Minibinder design against a polymerase nucleotidyl transferase domain-containing protein

Target sequence: MKRNNIKMKLKEYFFRNPTKRLRVRQIEREVSIPLPSAIRYTKELEEEEIINKEEIGNVIFYSADIGSKKYLIEKKLYNIGSLFDMGLIAFLVEELGNPDIVLFGSFFRGDDLEESDIDLFIQTVSKKKLDVTKFEKKLQRKIQLFTHKKIGLIRNKHLINNIMNGATLNGFVEVVK

Starting binder: MEFEEFKEFLLEVAEKGGNKEYIEAVKNAPESLLKSLFDAAMELLSSSGKPPEAQEKAMGDFLKAYKEFYKAYRKNQ

In silico complex, binder last:
């Protein structure tokens, strides 16, 4: 139990910090895991193609394996899952009267960076303004809500295409041409 | 990852989110719904290296499993 939670904590760190390059001692500090665990799980995650090992000036650094299909799919699973599991989707459903919700953009694609927003299209008649700051802190990303009564009212065709290429997390969204 | 580990991880993440109603829903969820979600997550993870169509199907099944979990949660409210 403790072992698996520590490995996921390390995996989460590299999903949230895709540009970081860390030595094992930095992983111990920044991820807040014991050094033996950092040594063990960096080896396991490298073998699983989730992180890379690089030697720079005889110093070994670990970083996200952003070129790996395994990294990308696990990150997408984790990104989507965390929106549900941290209660953001439940919060939006409760506060906005069961809106349609679509995740799109880099967070859906898994190529989000530390500065990237979580882009959510919200189809609702509610005009309620929500404070999502607590979720932003937990997800380590800003959340951008694109709230409209109906997707057909959006005039920006590029935005519509992005939304329609996303993942519907609640309800359904349809554009009638 | 094993099913029991997945359940503990899911609850830990839910507790980080701080939504009391959702946390209780995870604690009280029928094992069949949690198992369906777990199976869909594992299928998605195993889809790396498969053709894009297989990856899209696995993603769709994963999203469907989460929606079914939320549907059950909403009915208990």
């Amino acid at each position: 139990m403790k072992r698996n939670n520590i490995k996921m904590k390390l995996k989460e760190y590299f999903f949230r910090n895709p540009t970081k390059r860390l030595r094992v001692r930095q992983i111990e500090r920044e991820v807040s895991i014991p050094l033996p665990s950092a040594i063990r799980y960096t080896k396991e995650l490298e073998e699983e193609e989730i992180i890379n090992k690089e030697e720079i000036g005889n110093v070994i650094f670990y970083s996200a394996d952003i070129g790996s299909k395994k990294y990308l799919i696990e990150k997408k699973l984790y990104n989507i899952g965390s929106l549900f599991d941290m209660g953001l989707i439940a919060f939006l459903v409760e506060e906005l009267g069961n809106p349609d919700i679509v995740l799109f953009g880099s967070f859906f694609r898994g190529d989000d960076l530390e500065e990237s927003d979580i882009d959510l299209f919200i189809q609702t008649v509610s005009k309620k303004k929500l404070d999502v700051t607590k979720f932003e802190k937990k997800l380590q990303r800003k959340i951008q809500l694109f709230t409209h009564k109906k997707i057909g009212l959006i005039r920006n065709k590029h935005l519509i295409n992005n939304i329609m290429n996303g993942a519907t997390l609640n309800g359904f969204v349809e554009v009638v041409k | 990852m094993e099913f029991e580990e997945f359940k503990e991880f899911l609850l830990e993440v839910a507790e980080k989110g701080g939504n009391k109603e959702y946390i209780e829903a995870v604690k009280n969820a029928p094992e069949s719904l949690l198992k369906s979600l777990f199976d869909a997550a594992m299928e998605l993870l195993s889809s790396s290296g498969k053709p894009p169509e297989a990856q899209e199907k696995a993603m769709g099944d994963f999203l469907k499993a989460y929606k079914e979990f939320y549907k059950a949660y909403r009915k208990n409210q």

All structures here are computer models, and each binding outcome is a prediction made from them rather than a measurement.

Round 1. V13->R, in the binder's first helix, was predicted to be strongly beneficial compared with the starting design. The valine had rested against target D85 and M86. The arginine kept the contact with D85 and formed a salt bridge to it, touched target S82, and donated a hydrogen bond to the backbone of target Y78. Elsewhere, binder S48 gained target I73, while binder Y22 lost its hydrogen bond to D85, binder K16 its salt bridge to target E12, and binder F9 its contact with Y78. A long, positive side chain probably suited this spot because it could pair with an acid that valine could only cover. This design became the baseline.

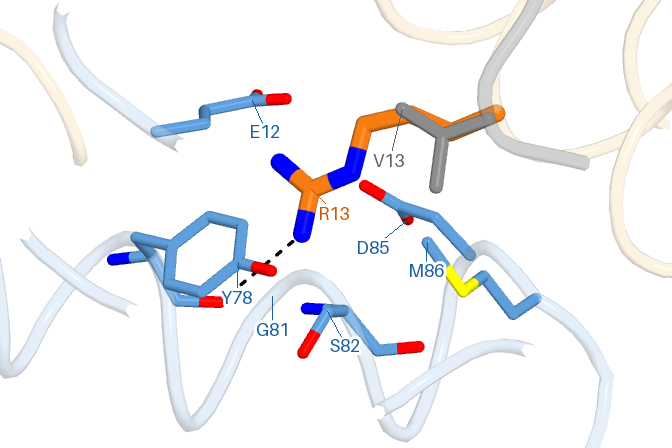
V13->R near target Y78, S82, D85 and M86, with the old side chain in gray, the new one in orange and target residues in blue, as in all the close-ups. Dashes in these pictures mark polar contacts in a single prediction; the text goes by what most predictions agree on, which may be fewer bonds.

Round 2. L44->F in helix 3 and Y66->K in helix 4 together made a poorer predicted binder than the baseline. The phenylalanine retained the leucine's contacts with target I73 and L77 and added target K76. Binder Y66 had lain across target G81, F84 and D85, with a hydrogen bond to D85. The lysine formed a salt bridge to D85 and still touched F84, but no longer covered G81. Nearby, binder L63 lost target I80 and A167, and binder M59 exchanged K76 for target F108. Losing the broad tyrosine ring may have cost more than the charge pair returned, although the two mutations were not separated. Neither was kept.

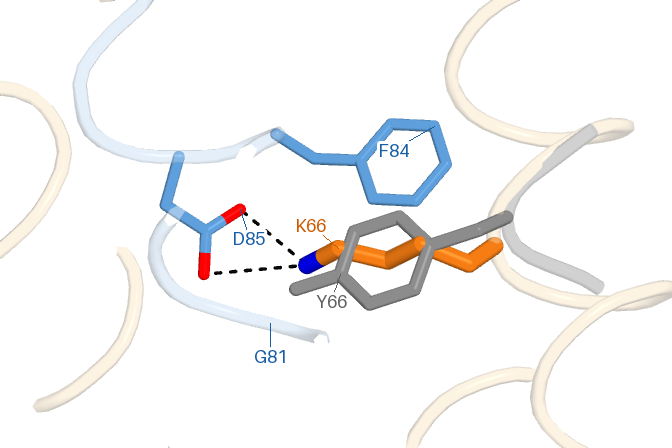
Y66->K beside target G81, F84 and D85.

Round 3. The calculation strongly disfavored A41->I, in binder helix 3. The alanine had only grazed target L77, and the larger isoleucine did no more. Binder L10 and A14 both lost their contacts with target D85, and binder S48 lost target I73, while binder K67 gained target T168. The contacts at position 41 itself did not explain so large a drop. One possibility is that the bulky, branched side chain nudged the binder's helices out of place. The baseline was unchanged.

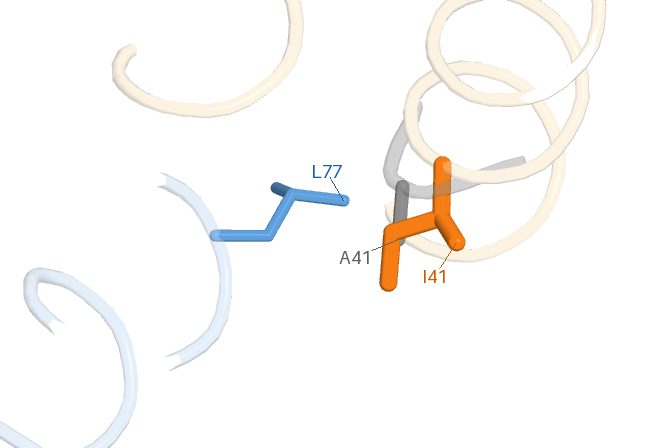
A41->I and target L77.

Round 4. E21->K in helix 2, combined with Y70->K in helix 4, was predicted to be highly deleterious. The variant could not be placed reliably on the target, so its contacts were unknown. In the baseline, binder E21 sat close to the like charge of target E94, which a lysine might have been expected to relieve. Binder Y70 lay against target F84, I89 and A90 and hydrogen-bonded to the F84 backbone. Replacing an aromatic ring with a flexible, charged chain on that nonpolar patch was a plausible cause, but an unproven one. Both mutations were discarded.

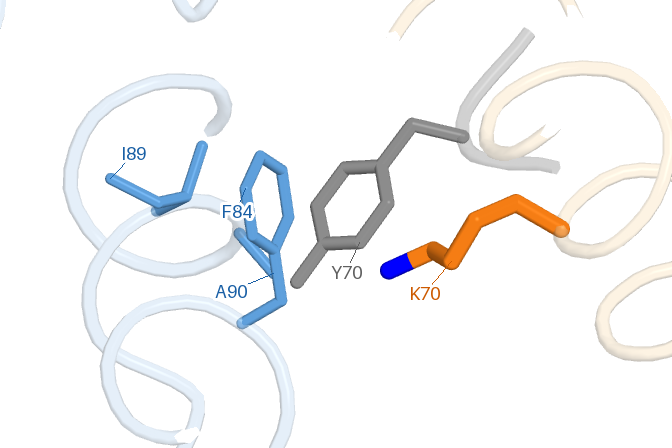
Y70->K with target F84, I89 and A90.

Round 5. N19->W, in the loop after helix 1, and Y70->R were together predicted to destabilize the complex severely. Again the modeling gave no trustworthy binding arrangement. Binder N19 had made only glancing contact with target A90 and E94, and a tryptophan would need much more room there. Arginine, like lysine before it, removed the tyrosine ring from target F84, I89 and A90. The two results were consistent with a need for that ring, though each involved a second mutation. The baseline stayed as it was.

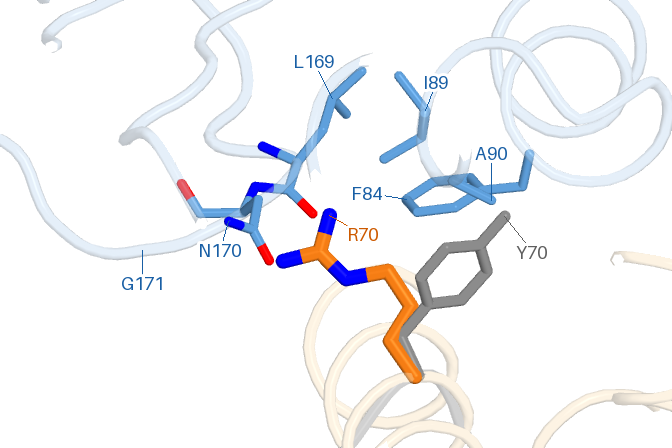
Y70->R, with the variant laid onto the earlier design's pose, among target F84, I89, A90, L169, N170 and G171.

Round 6. The pair N19->Q and Y22->F, in the same binder loop and the helix following it, gave a much poorer predicted binder. The glutamine lay against target G87, whereas the asparagine had brushed target A90 and E94. Position 22 touched target D85 with or without its hydroxyl. The other loss was the hydrogen bond from binder Y70 to the backbone of target F84. These modest differences did not account well for the size of the penalty, though the loop may have been sensitive to a longer side chain. The pair was not carried forward.

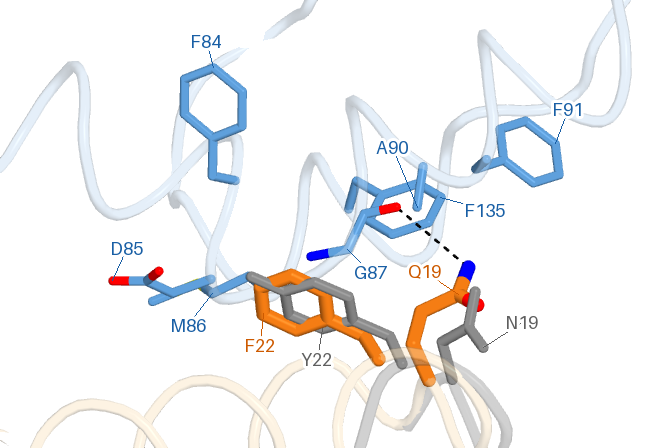
N19->Q and Y22->F near target F84, D85, G87 and A90.

Round 7. G17->Q, at the end of binder helix 1, was heavily disfavored by the calculation. The glycine had been just within reach of target M86 and K138, and the glutamine variant yielded no dependable pose for comparison. Glycine lets a chain approach a surface closely and adopt backbone angles that are difficult for other residues, which is often useful where a helix ends. Either property could have mattered here. The baseline retained G17.

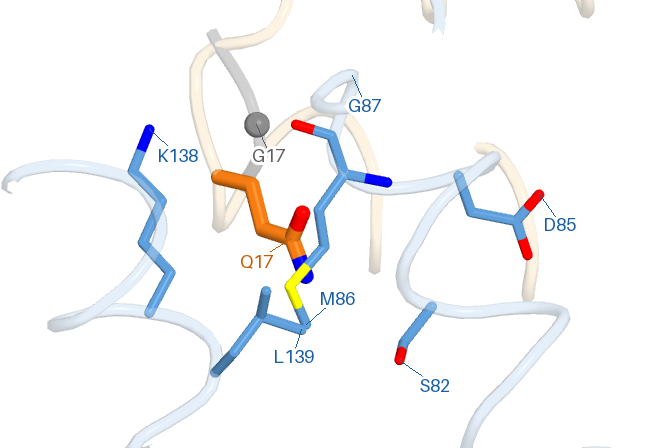
G17->Q, with the variant laid onto the earlier design's pose, near target D85, M86, G87 and K138.

Round 8. L63->I and K67->R, a turn apart on binder helix 4, were predicted to stabilize the complex. Position 63 stayed on target I80 and exchanged target A167 for L169. The lysine had touched only L169, while the arginine also lay along target N170 and hydrogen-bonded to the backbone of G171. Binder R13 additionally gained a salt bridge to target E12. Arginine's longer reach and flat, hydrogen-donating tip seemed well matched to this target strand and the loop beyond it, but the isoleucine's shift may have contributed just as well. Both mutations entered the new baseline.

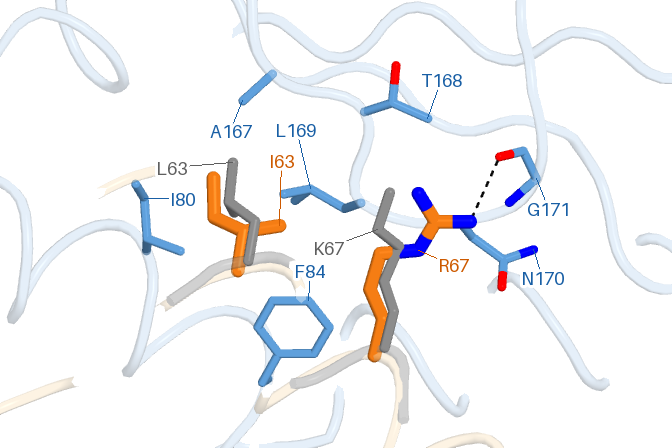
L63->I and K67->R against target I80, A167, L169, N170 and G171.

Round 9. K16->E, a charge reversal in binder helix 1, was predicted to be neutral. Lysine and glutamate made the same backbone hydrogen bond to target K138, and the glutamate gained no salt bridge. Binder F9 lost its contacts with target N4 and N5 at little apparent cost. Since position 16 engaged the target through the main chain, its charge probably mattered little. The mutation was not adopted.

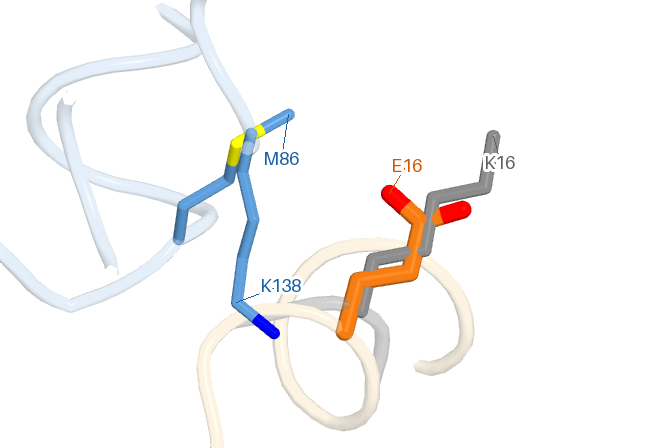
K16->E with target M86 and K138.

Round 10. With E21->R and Y22->F, both in binder helix 2, predicted binding was essentially unchanged. The arginine turned a like-charge approach to target E94 into a salt bridge, and the phenylalanine preserved the tyrosine's contacts with target F84 and D85. An exposed salt bridge often yields little because water competes for both charges, which may have been the case here. The result also suggested that a positive residue at 21 and a phenylalanine at 22 were tolerable, pointing suspicion toward Y70->K in round 4 and N19->Q in round 6, although those were made on an earlier baseline. Neither mutation was retained.

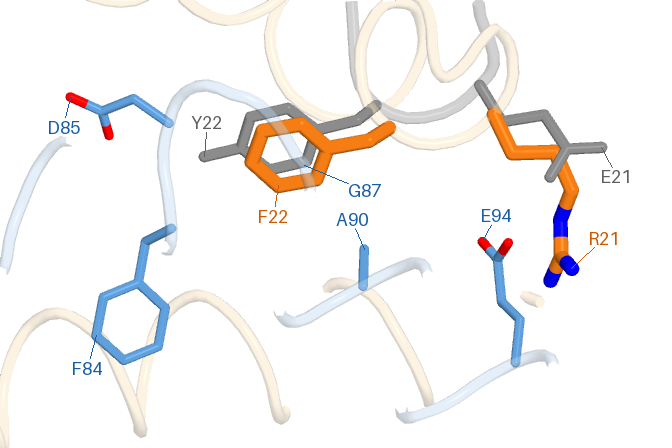
E21->R and Y22->F near target F84, D85 and E94.

Round 11. The calculation neither favored nor disfavored A14->S in helix 1 combined with S48->A in helix 3. Binder A14 had made a backbone-to-backbone hydrogen bond with target D85, whereas the serine only skimmed that residue. At position 48, alanine touched target K69, K70 and I73 just as serine had, suggesting that the hydroxyl was dispensable. Binder R13 picked up target S82, and binder F9 again lost target N4 and N5. The baseline did not change.

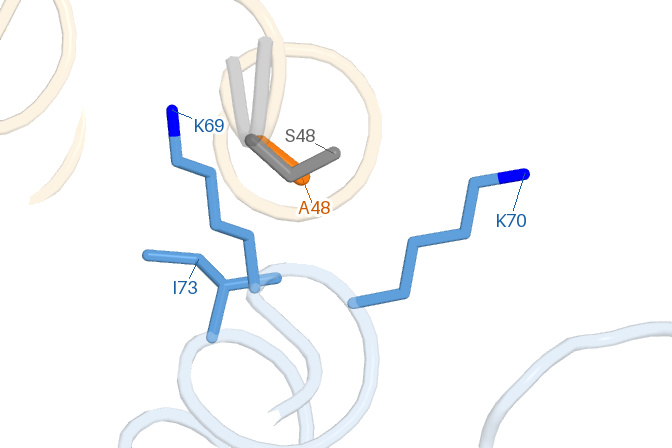
S48->A beside target K69, K70 and I73.

Round 12. A14->K, in binder helix 1, was predicted to be strongly deleterious. The alanine's backbone hydrogen bond to target D85 disappeared, and the lysine found no lasting contact with the target, despite the nearby acid. Binder L10 also lost D85, and binder K16 lost its backbone hydrogen bond to target K138. Losses on both sides of the mutation suggested that the long side chain had displaced this stretch of helix, where serine had been small enough to fit. Alanine was kept.

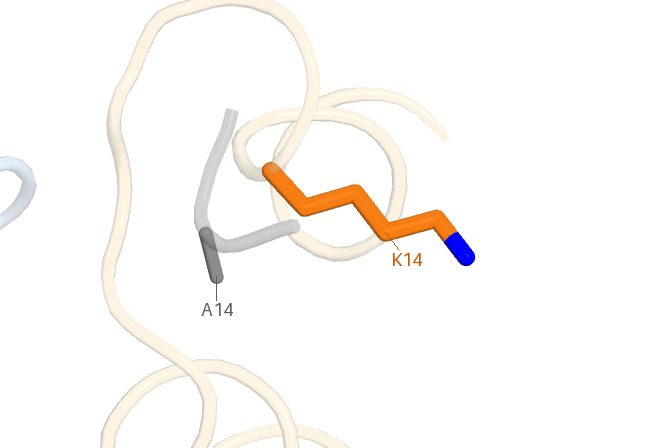
A14->K, with the old binder laid onto the new pose and no target residue close enough to be drawn.

Round 13. F9->Y and G17->R, both in binder helix 1, produced a far poorer predicted binder. The tyrosine kept target M8 but not N4 or N5. Where glycine had scarcely reached target M86, the arginine touched M86 and D85, formed a salt bridge to D85 and hydrogen-bonded to target Y78. However, the same contacts vanished as in round 12: binder L10 and A14 with D85, and binder K16 with target K138. Taken with G17->Q, this suggested that a long side chain at 17 disturbed the seating of the helix even when it made attractive contacts of its own. A contribution from F9->Y could not be excluded, and both were dropped.

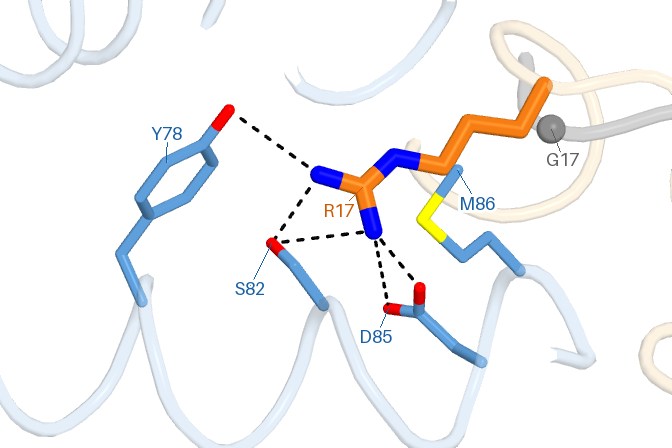
G17->R near target Y78, S82, D85 and M86, with the old binder laid onto the new pose.

Round 14. S46->A, in binder helix 3, had no appreciable effect on predicted binding. Neither residue made a persistent contact with the target. Binder F9 lost target N4 and N5, and binder E12 lost a hydrogen bond to N5, which suggested that these contacts near the target's N-terminus contributed little. The baseline kept S46.

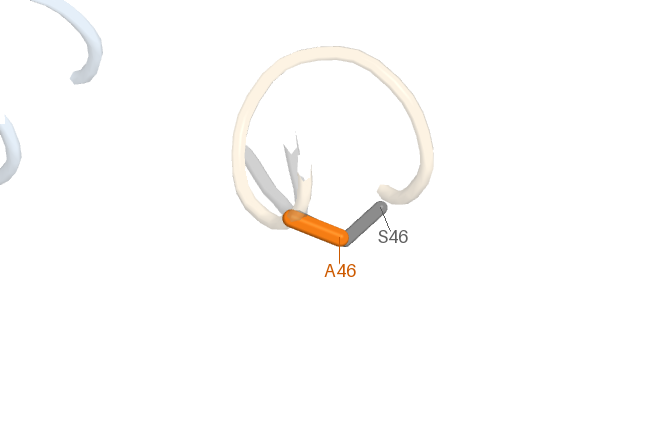
S46->A, with no target residue close enough to be drawn.

Round 15. A14->S, this time alone, was predicted to be neutral. The serine preserved the alanine's backbone hydrogen bond with target D85, and no other contact changed. Alongside rounds 11 and 12, this pointed to size as the likely constraint at binder position 14, with room for a hydroxyl but not for a lysine. The serine was not carried forward.

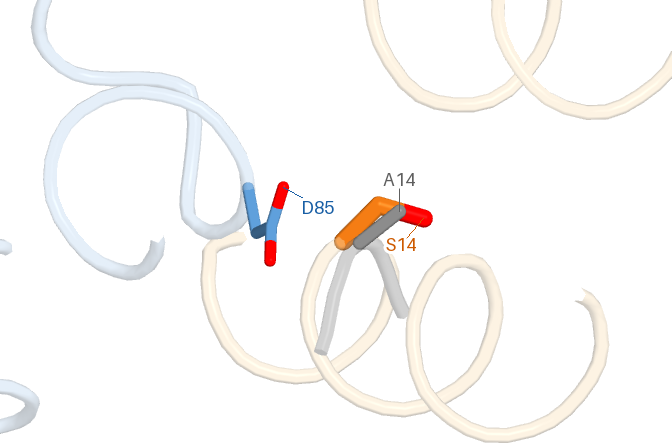
A14->S and target D85.

Round 16. P30->E, in a binder loop, together with L44->F in helix 3, gave a better predicted binder. Position 30 stayed clear of the target before and after. As in round 2, the phenylalanine added target K76 to the leucine's contacts with I73 and L77. Binder Q55 gained target I73, binder M59 gained F108 and binder F62 gained G81, while binder F9 lost target N4 and N5 and binder L10 lost D85. The larger ring plausibly filled out the nonpolar contact along this target helix, although an indirect effect of P30->E remained possible. The result also made Y66->K the likelier liability in round 2. Both mutations joined the baseline.

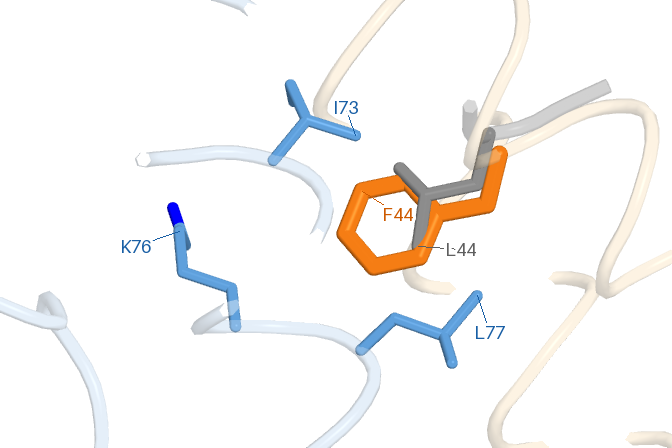
L44->F against target I73, K76 and L77.

Round 17. M59->L, in binder helix 4, was predicted to destabilize the complex. The methionine had spanned target I80 and F108, but the leucine touched only F108. At the other end of the interface, binder N19 and Y22 lost their contacts with target G87, including the hydrogen bond from N19 to its backbone, while binder R67 gained target T168. Methionine's long, unbranched chain probably bridged the two hydrophobic residues more easily than leucine could. The mutation was not kept.

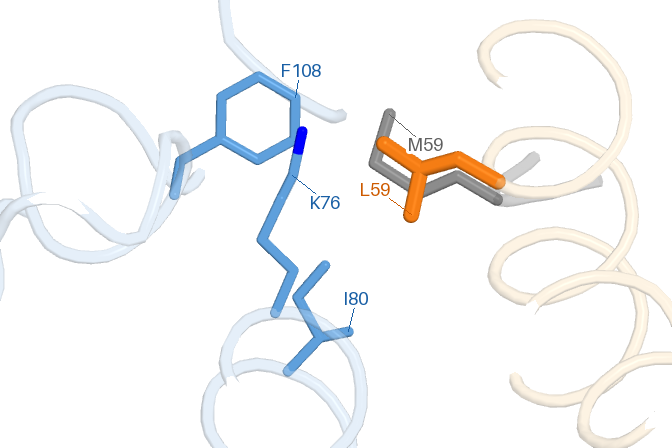
M59->L with target K76, I80 and F108.

The best design overall was the baseline from round 16, which carried V13->R, P30->E, L44->F, L63->I and K67->R. It was a much better predicted binder than the starting design, and its interface was modeled with confidence.

Final binder: MEFEEFKEFLLERAEKGGNKEYIEAVKNAEESLLKSLFDAAMEFLSSSGKPPEAQEKAMGDFIKAYREFYKAYRKNQ

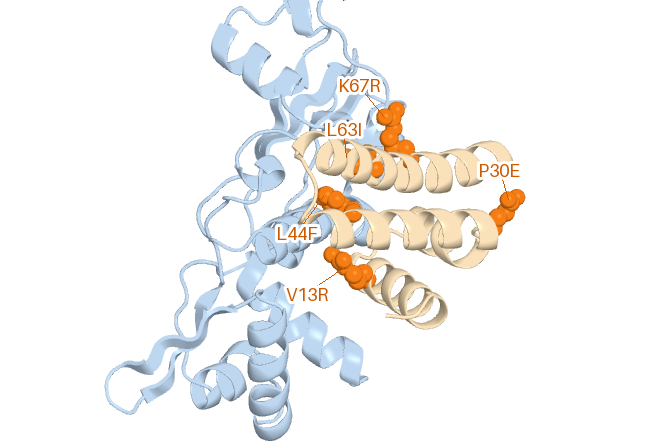
The whole final complex, with the target in pale blue, the binder in pale orange and the side chains that differ from the start as orange spheres.

The predictions favored a hydrophobic face laid along the target helix that carries I73, L77, I80 and F84. In the final model, binder F44, L45, M59, F62 and I63 supplied that face, with methionine preferred to leucine at 59. Binder Y22, Y66 and Y70 continued it over target F84, D85, A90 and V93. Phenylalanine was tolerated at 22, whereas every variant with a positive side chain at 66 or 70 was disfavored, albeit always alongside another mutation.

Around that face, the calculation favored arginine at particular sites. The clearest case was binder position 13, where arginine first paired with target D85 and, in the final model, touched D85 while forming a salt bridge to target E12. Binder R67, favored together with I63, reached target L169 through G171. Binder R74 paired with target E94 but was never varied. Charge changes at binder 16 and 21 brought no predicted gain, so a new salt bridge was not sufficient in itself.

The main thing to avoid, according to the predictions, was bulk at the binder's small residues. They favored alanine or serine at 14, glycine at 17 and alanine at 41, and, less certainly, asparagine over larger residues at 19.